The target is UPF0434 protein NCAST_36_00620 from Mycobacteriales: MAHESTIDATLLGLLACPQDKGPLQLVRTEADASVLYNPRLRRAYPIDNGIPVLLVDEARDVGEAEHEFFTAQS

The starting binder is an antibody Fv: VH: QVQLQQWGAGLLKPSETLSLTCAVYGGSLRDGIWSWIRQPPGKGLEWIGEILSSGRTNYNPSLKSRVTMSVDTSKNQFSLKVSSVTAADTAVYFCARQDLTRSAIDVWGKGTTVTVSS VL: QSVLTQPPSASGTPGQRVSISCSGSSSNIGSYQVWWYQQLPGTAPKLLIFDNNQRPSGVPDRFSGSKSGTSASLAISGLRSEDEADYYCAASDNKDRMKVFGTGTKVTVL

Predicted structure:
């Protein structure tokens, strides 16, 4: 139970994108995995065992269809 | 490991609709972003579009008016239609997957040769 | 539409290093990660490099990728006859909101 809520709203508000220093969104992929998303740069950062991986080289690019899927979750 | 099998009519007349289907084995449509890419004879690769298992799409702007992609989640398949074909649509058509953990397309079908006759 | 430009051909003798350039723009390579594909004759492309410089399992370390500004490069060290293939770079493009492939490079082993 506790491990599934490791990125709560308070922690999320403290996180910043390592690339542009702006806010991140907590979203889920279609496979129900949580990622931290930068909608401005369209980059998604993984969450490894509840721990954000905020490293530019660990992020992936997000295409237009997936971007729309992510932004619909807000 | 994910494998893709694709099929559809290979010989079309001008103005017909190209229709191809790709079946996904060893994984679920939910686990990827699903693409169609084509390659005219002796030429390079052209991205046609992508679809999510939710049905959300994004198409190459130069083809968007003629392209429709769809999913059938009960069969674990996705499909491509290209309307009003001409000789310029003659190509090998590939279905492909991008894993949701990577930026790149990493699994490809074997390709379907589509020829538009005169 | 945006285009990723590659030299049409490159060649080397066995054991040499061959580099393939991929020239893009700020709307693609300048903003997004680069992928590379190897296509052997009569086959589907195979992912060779992802995320600028990462190799999938099974790709030998003699293949390497790099990116600087709006350009990318694939290097093949220790060239072997089995490396004779077409090579394509790829990236997302935010001007056209699509994925774009490079024009392709045929590598010949002399």
């Amino acid at each position: 139970m506790a491990h599934e809520s490791t990125i709560d709203a308070t922690l999320l508000g403290l996180l910043a994108c390592p690339q542009d220093k702006g806010p991140l969104q907590l979203v889920r992929t279609e496979a129900d995995a949580s990622v931290l998303y930068n909608p401005r740069l369209r980059r998604a950062y993984p969450i490894d065992n509840g721990i954000p991986v905020l490293l530019v080289d660990e992020a992936r690019d997000v295409g237009e269809a997936e971007h729309e899927f992510f932004t619909a979750q807000s | 490991q994910v494998q893709l099998q694709q099929w559809g009519a290979g010989l079309l007349k001008p103005s017909e609709t190209l229709s191809l289907t790709c079946a996904v084995y060893g994984g679920s449509l939910r686990d990827g972003i699903w693409s169609w890419i084509r390659q005219p004879p002796g030429k390079g690769l052209e991205w046609i579009g992508e679809i999510l298992s939710s049905g959300r799409t994004n198409y190459n702007p130069s083809l968007k008016s003629r392209v429709t992609m769809s999913v059938d989640t009960s069969k674990n398949q996705f499909s491509l239609k290209v309307s009003s074909v001409t000789a310029a649509d003659t190509a090998v058509y590939f279905c492909a997957r991008q894993d949701l953990t990577r930026s790149a397309i990493d699994v490809w079908g074997k390709g379907t040769t589509v020829t538009v006759s005169s | 539409q945006s285009v990723l430009t590659q030299p049409p051909s490159a060649s080397g003798t066995p054991g040499q290093r061959v580099s393939i350039s991929c020239s893009g723009s700020s709307s693609n390579i300048g903003s997004y990660q680069v992928w590379w594909y190897q296509q052997l004759p009569g086959t589907a492309p195979k992912l060779l490099i992802f995320d600028n410089n990462q190799r999938p399992s099974g790709v030998p370390d003699r293949f390497s990728g790099s990116k600087s500004g709006t350009s990318a490069s694939l290097a093949i060290s220790g060239l072997r006859s089995e490396d004779e293939a077409d090579y394509y770079c790829a990236a997302s493009d935010n001007k056209d909101r699509m994925k774009v492939f490079g024009t392709g490079t045929k590598v010949t082993v002399l």

Binder residues carry H: for the heavy chain or L: for the light chain, and target residues have no prefix. Numbering is sequential along each chain and follows no antibody scheme.

The site is largely acidic. The heavy chain's CDR-H1 and CDR-H2 meet a loop at Glu30 and Ala31 and a helical surface running from Glu64 to Phe69. CDR-H3 and CDR-L1 hold the loop from Ala59 to Asp61, while CDR-L3 reaches Glu64.

All structures and outcomes here are computational predictions, and none has been confirmed by experiment. Each variant makes one swap in the incumbent, the best design so far, and is compared with it.

## Variant 1: H:Ser103

H:Ser103→Arg ranks far lower than the starting design. In CDR-H3, the serine hydrogen-bonds to the backbone of Asp61. The arginine variant cannot be placed reliably, so its contacts are unknown, but a long side chain may not fit where a small hydroxyl approaches the target's main chain.

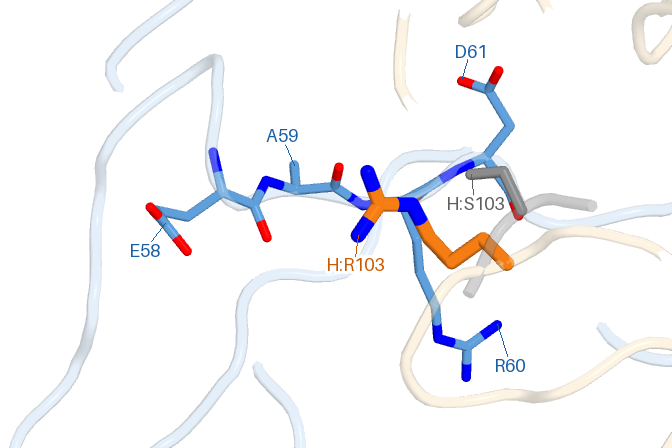
H:Ser103→Arg is overlaid on the earlier pose, with the old side chain gray, the new one orange and target residues Glu58 to Asp61 blue. Here and below, any dashes link polar atoms that lie close in one sampled model; the description keeps to bonds found in a majority of the models.

## Variant 2: H:Ser53

H:Ser53→Val is predicted to diminish binding. This CDR-H2 serine hydrogen-bonds to Glu30 through both backbone and side chain, whereas the valine variant has no dependable pose. A branched, nonpolar group may disturb the loop's close approach to the carboxylate.

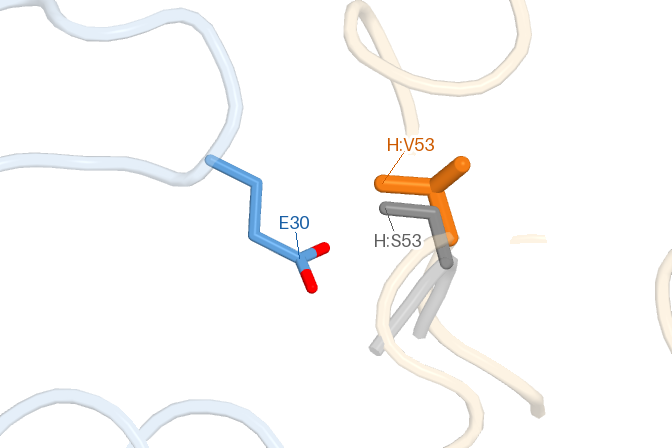
H:Ser53→Val is shown beside Glu30.

## Variant 3: H:Asn58

H:Asn58→His scores above the incumbent and is carried forward. Both side chains rest against Glu64 from CDR-H2, but with histidine present, H:Glu50 gains a hydrogen bond to the backbone of Ala65. The ring may help by seating this part of the binder more snugly on the helix.

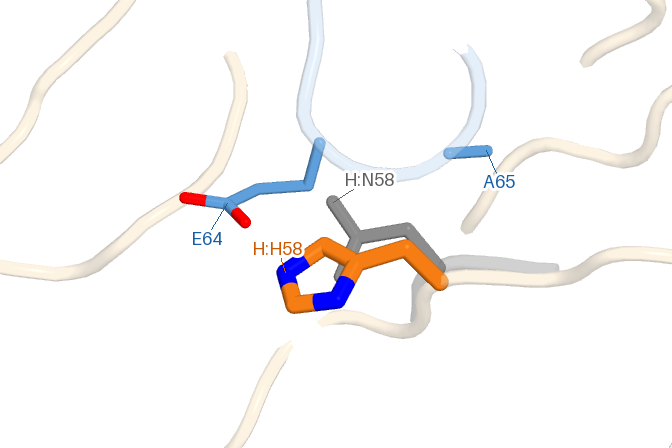
H:Asn58→His appears with Glu64 and Ala65.

## Variant 4: L:Gln33

L:Gln33→Leu gives a better predicted binder, which becomes the incumbent. In CDR-L1, glutamine hydrogen-bonds to the backbone of Ala59 and uses its own backbone to bond to Asp61. Leucine gives up the first bond, keeps the second and packs against Asp61. A close nonpolar fit seems to be worth more here than the amide's hydrogen bond.

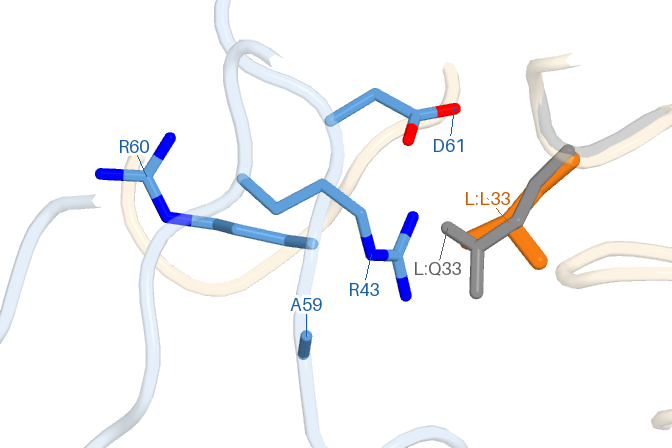
L:Gln33→Leu is drawn among Arg43, Ala59, Arg60 and Asp61.

## Variant 5: L:Gln54

L:Gln54→Lys is computed to be favorable, and the swap is kept. The CDR-L2 glutamine has no consistent contact with the target, while lysine just grazes Asp57. Elsewhere, H:Arg30 gains a bond between its backbone and that of Ala31, and H:Glu50 loses one to the backbone of Glu64. With so little direct contact, attraction between a positive charge and an acidic surface is a plausible explanation.

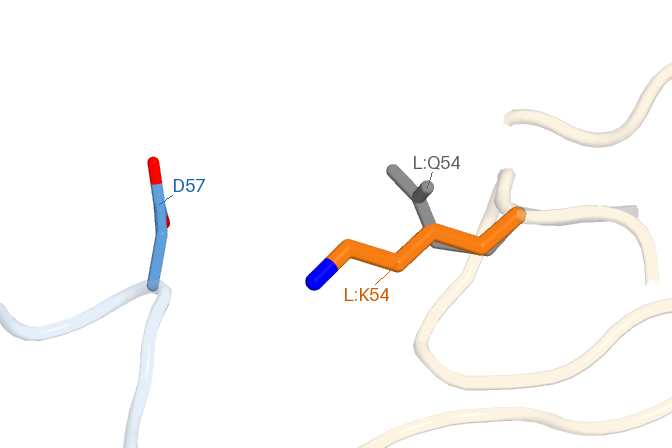
L:Gln54→Lys is shown near Asp57.

## Variant 6: H:Thr101

With H:Thr101→Leu, the design ranks lower. Either residue at this CDR-H3 position only brushes Arg60. The variant even adds packing between H:Ser103 and Arg60 and a salt bridge between L:Lys54 and Glu58, so the contacts do not explain the decline.

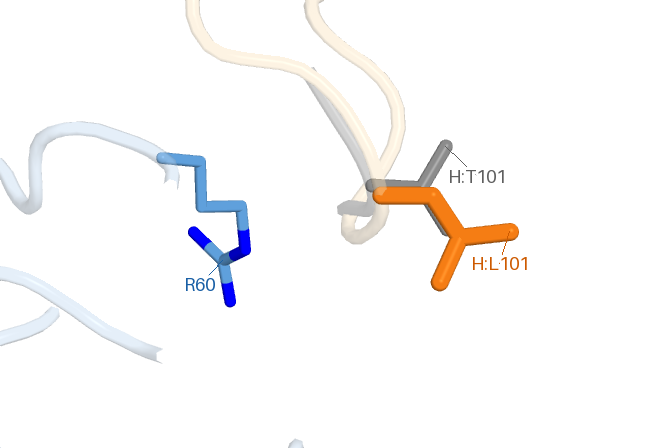
H:Thr101→Leu appears next to Arg60.

## Variant 7: L:Leu33

L:Leu33→Glu scores far below the incumbent. Glutamate forms a salt bridge with Arg43 but loses both the backbone hydrogen bond and the packing at Asp61. H:Leu100 also stops packing against Ala31, as does L:Arg97 against Glu64. A carboxylate beside Asp61 is probably repelled, shifting the interface at a cost that one salt bridge cannot repay.

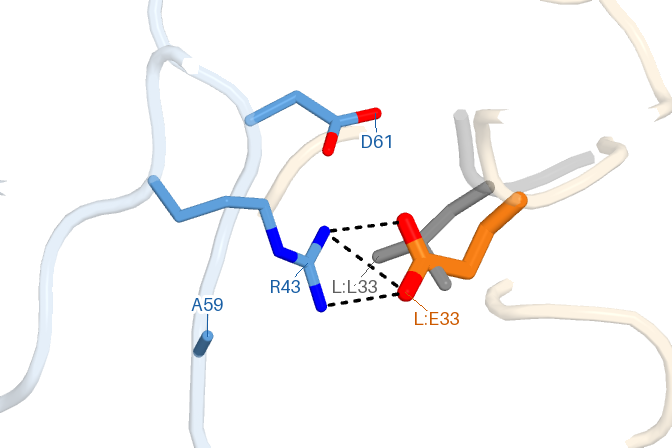
L:Leu33→Glu is drawn with Arg43, Ala59 and Asp61.

## Variant 8: H:Gln98

H:Gln98→Asn is predicted to diminish binding sharply. Glutamine makes only a glancing contact with Asp61, and asparagine, one methylene shorter, makes no stable contact. H:Ser103 loses its bond to the Asp61 backbone while gaining packing against Arg60, and H:Leu100 loses its packing against Ala31. These changes suggest that glutamine supports the shape of CDR-H3, a role its own sparse contact would not reveal.

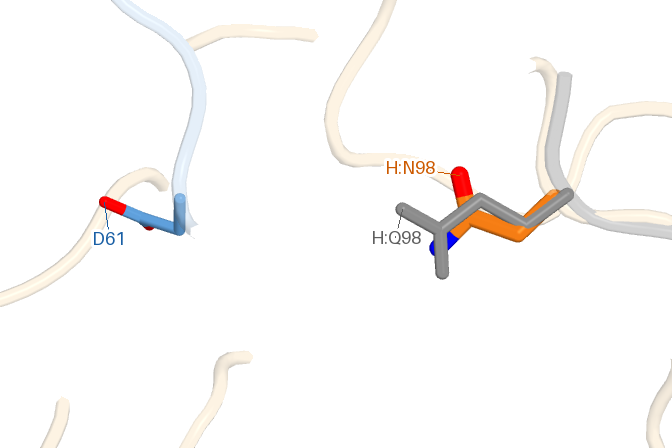
H:Gln98→Asn is shown with Asp61.

## Variant 9: H:Thr57

H:Thr57→Ile ranks about level with the incumbent, so threonine stays. It lightly touches Ala65 and Glu68 from CDR-H2, and isoleucine skims only Ala65. With so little contact, exchanging one branched side chain for another appears to matter little.

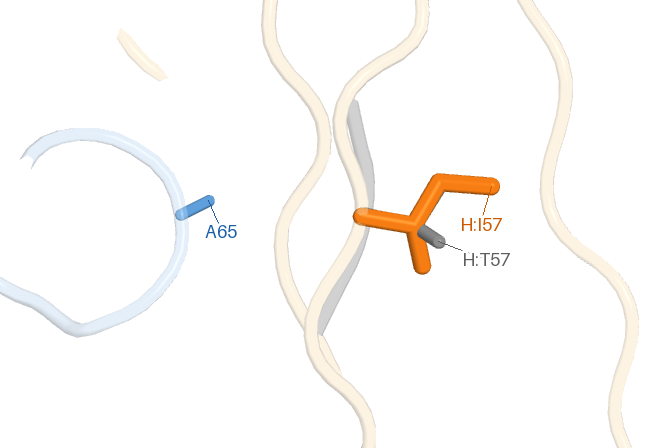
H:Thr57→Ile appears beside Ala65.

## Variant 10: L:Leu33

L:Leu33→Ser makes a much poorer predicted binder. Serine retains the backbone hydrogen bond to Asp61 and adds another through its hydroxyl, but leucine's packing is gone. Polar groups must shed water to pair, so the extra bond may offer little in return for the lost nonpolar contact.

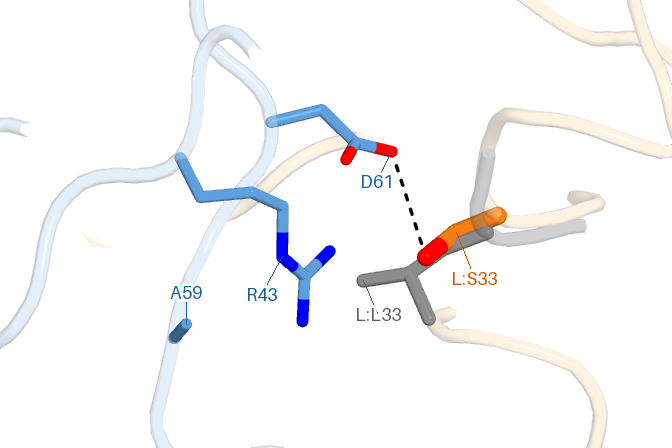
L:Leu33→Ser is shown among Arg43, Ala59 and Asp61.

## Variant 11: H:Ser53

H:Ser53→Asn leaves predicted binding essentially unchanged and is not adopted. The backbone hydrogen bond to Glu30 survives, while the side-chain bond disappears, along with the packing of H:Leu100 against Ala31. The hydroxyl therefore seems dispensable when a polar replacement preserves the backbone contact.

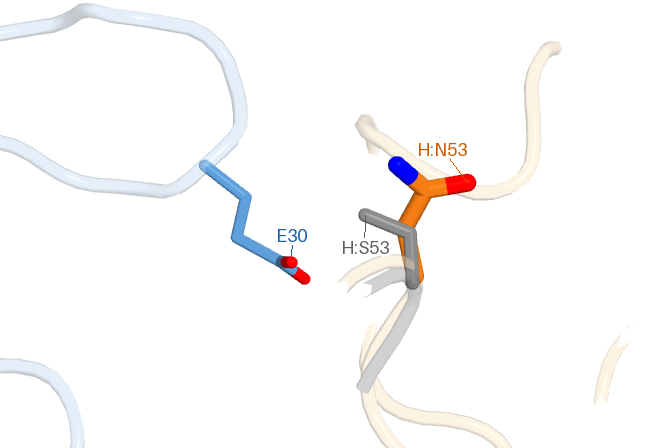
H:Ser53→Asn is drawn next to Glu30.

## Variant 12: H:Ser53

H:Ser53→Pro is computed to be unfavorable. Proline lies against Glu30 but, lacking both a backbone NH and a hydroxyl, makes neither of serine's hydrogen bonds. H:Arg30 loses its backbone bond to Ala31, although H:Leu52 gains contact with Glu66. Taken with asparagine and valine, this suggests that the backbone's hold on Glu30 is what counts.

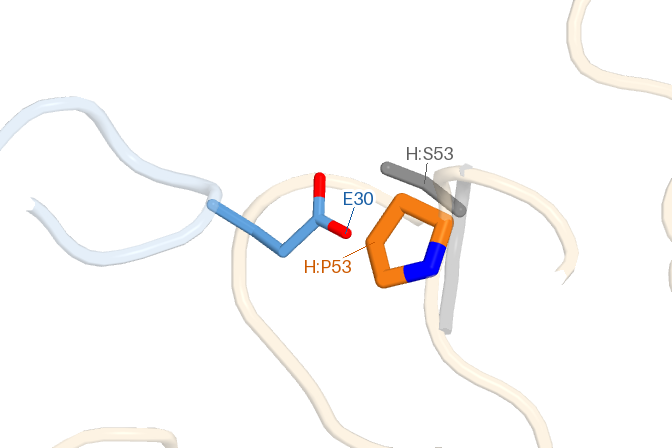
H:Ser53→Pro appears with Glu30.

## Variant 13: L:Tyr32

L:Tyr32→Leu scores on a par with the incumbent, which keeps its tyrosine. Both residues pack against Asp61 from CDR-L1, though L:Arg97 loses its packing against Glu64 in the variant. Covering Asp61 from this position apparently does not require an aromatic ring.

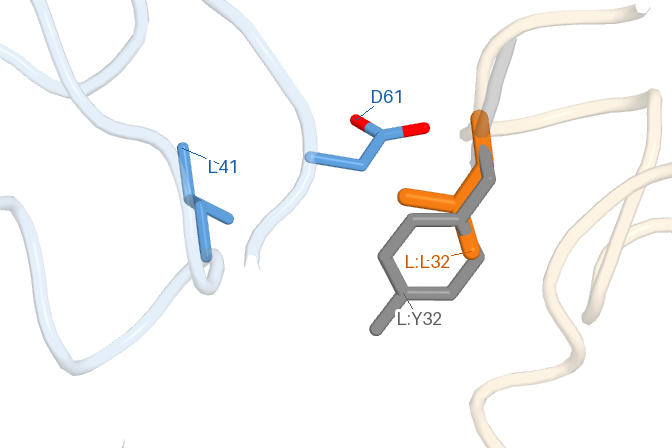
L:Tyr32→Leu is shown with Leu41 and Asp61.

## Variant 14: H:Arg56

H:Arg56→Ile is predicted to boost binding and joins the incumbent. The CDR-H2 arginine lies against Glu68 and Phe69 without forming a salt bridge. Isoleucine keeps both contacts and adds Ala65. Ala65 and Phe69 offer a nonpolar patch on an acidic helix, and a compact hydrophobic side chain probably suits it better than a flexible, charged one.

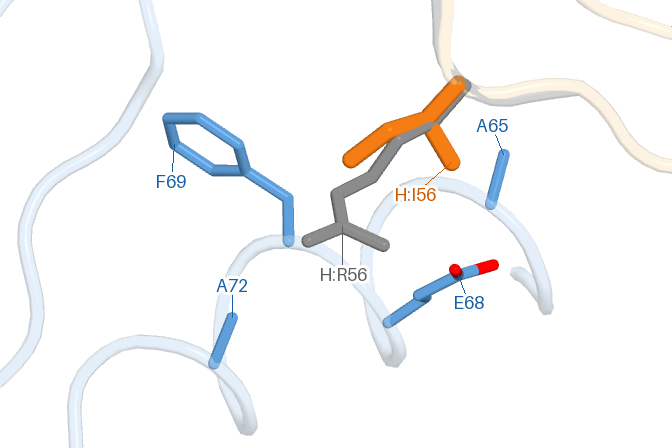
H:Arg56→Ile is drawn with Ala65, Glu68, Phe69 and Ala72.

## Variant 15: L:Leu33

With L:Leu33→Tyr, the design ranks far lower. Tyrosine preserves leucine's contacts with Asp61, packs against Arg43 and Ala59, and hydrogen-bonds to Arg43 and the backbones of Val56 and Ala59. These richer contacts do not account for the result. The large ring may be costly to accommodate, which would fit a preference for a medium-sized aliphatic residue.

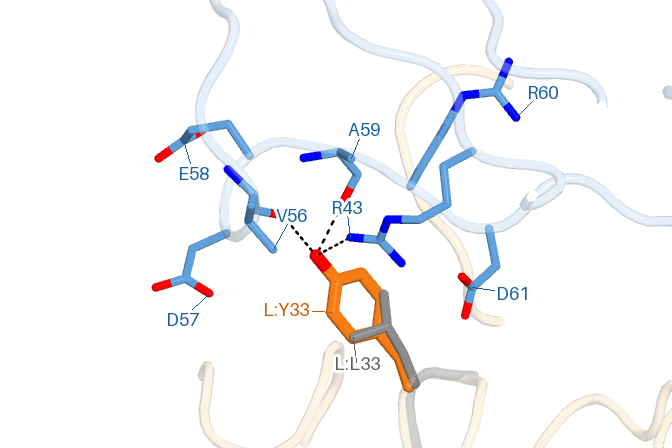
L:Leu33→Tyr appears with Arg43 and the stretch from Val56 to Asp61.

## Variant 16: L:Arg97

L:Arg97→Val yields a poorer predicted binder. In CDR-L3, arginine both packs against Glu64 and forms a salt bridge with it. Valine keeps only the packing, which points to the lost charge pair as the likely cause.

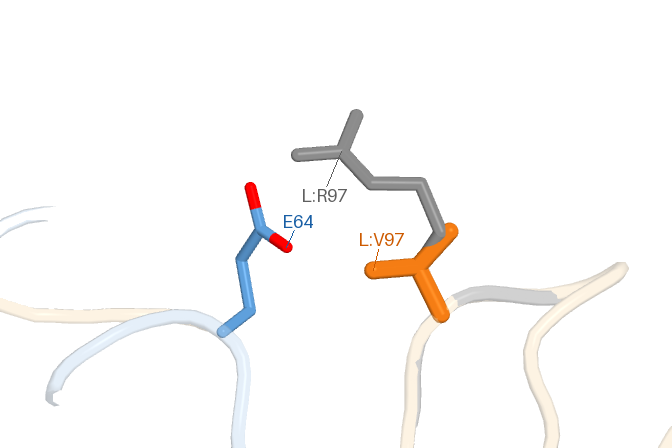
L:Arg97→Val is shown beside Glu64.

## The resulting design

The best design overall is variant 14, which combines H:Asn58→His, L:Gln33→Leu, L:Gln54→Lys and H:Arg56→Ile: VH: QVQLQQWGAGLLKPSETLSLTCAVYGGSLRDGIWSWIRQPPGKGLEWIGEILSSGITHYNPSLKSRVTMSVDTSKNQFSLKVSSVTAADTAVYFCARQDLTRSAIDVWGKGTTVTVSS VL: QSVLTQPPSASGTPGQRVSISCSGSSSNIGSYLVWWYQQLPGTAPKLLIFDNNKRPSGVPDRFSGSKSGTSASLAISGLRSEDEADYYCAASDNKDRMKVFGTGTKVTVL

It ranks far higher than the start, and its interface is predicted with confidence. In this model, L:Lys54 forms a salt bridge with Asp57 and a hydrogen bond to its backbone.

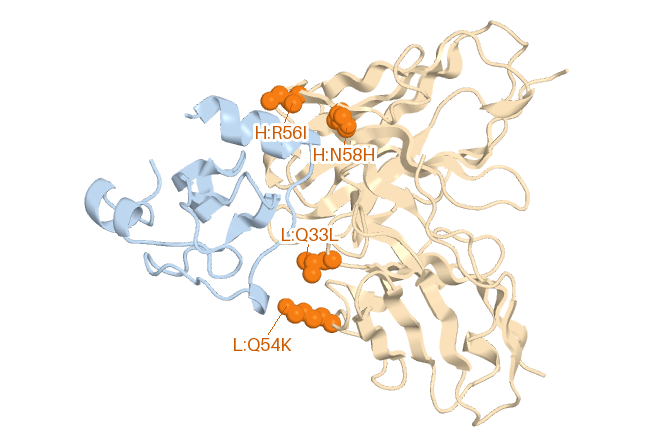
The whole final complex shows the target in pale blue, the binder in pale orange and the side chains that differ from the start as orange spheres.

## What this target wants

At Glu30, the predictions favor hydrogen bonds from H:Ser53 and H:Ser54, with H:Arg30 bonding to the target's backbone. At H:53, a small polar residue such as serine or asparagine is preferred to valine or proline.

Along the helix, they favor hydrophobic side chains, H:Leu52 and H:Ile56, over Ala65 and Phe69. Glu64 is best met by histidine at H:58 and a salt-bridging arginine at L:97. H:Ile33 and H:Glu50 also touch the helix but are untested.

Around Asp61, they favor leucine at L:33, tyrosine or leucine at L:32, and a CDR-H3 that retains H:Gln98, H:Thr101 and the small H:Ser103. Lysine at L:54 complements nearby Asp57.

The largest predicted penalties come from arginine at H:103, a shortened side chain at H:98, and glutamate, serine or tyrosine at L:33. All three of those L:33 variants gain a polar contact, so added bonds alone are a poor guide to predicted binding at this site.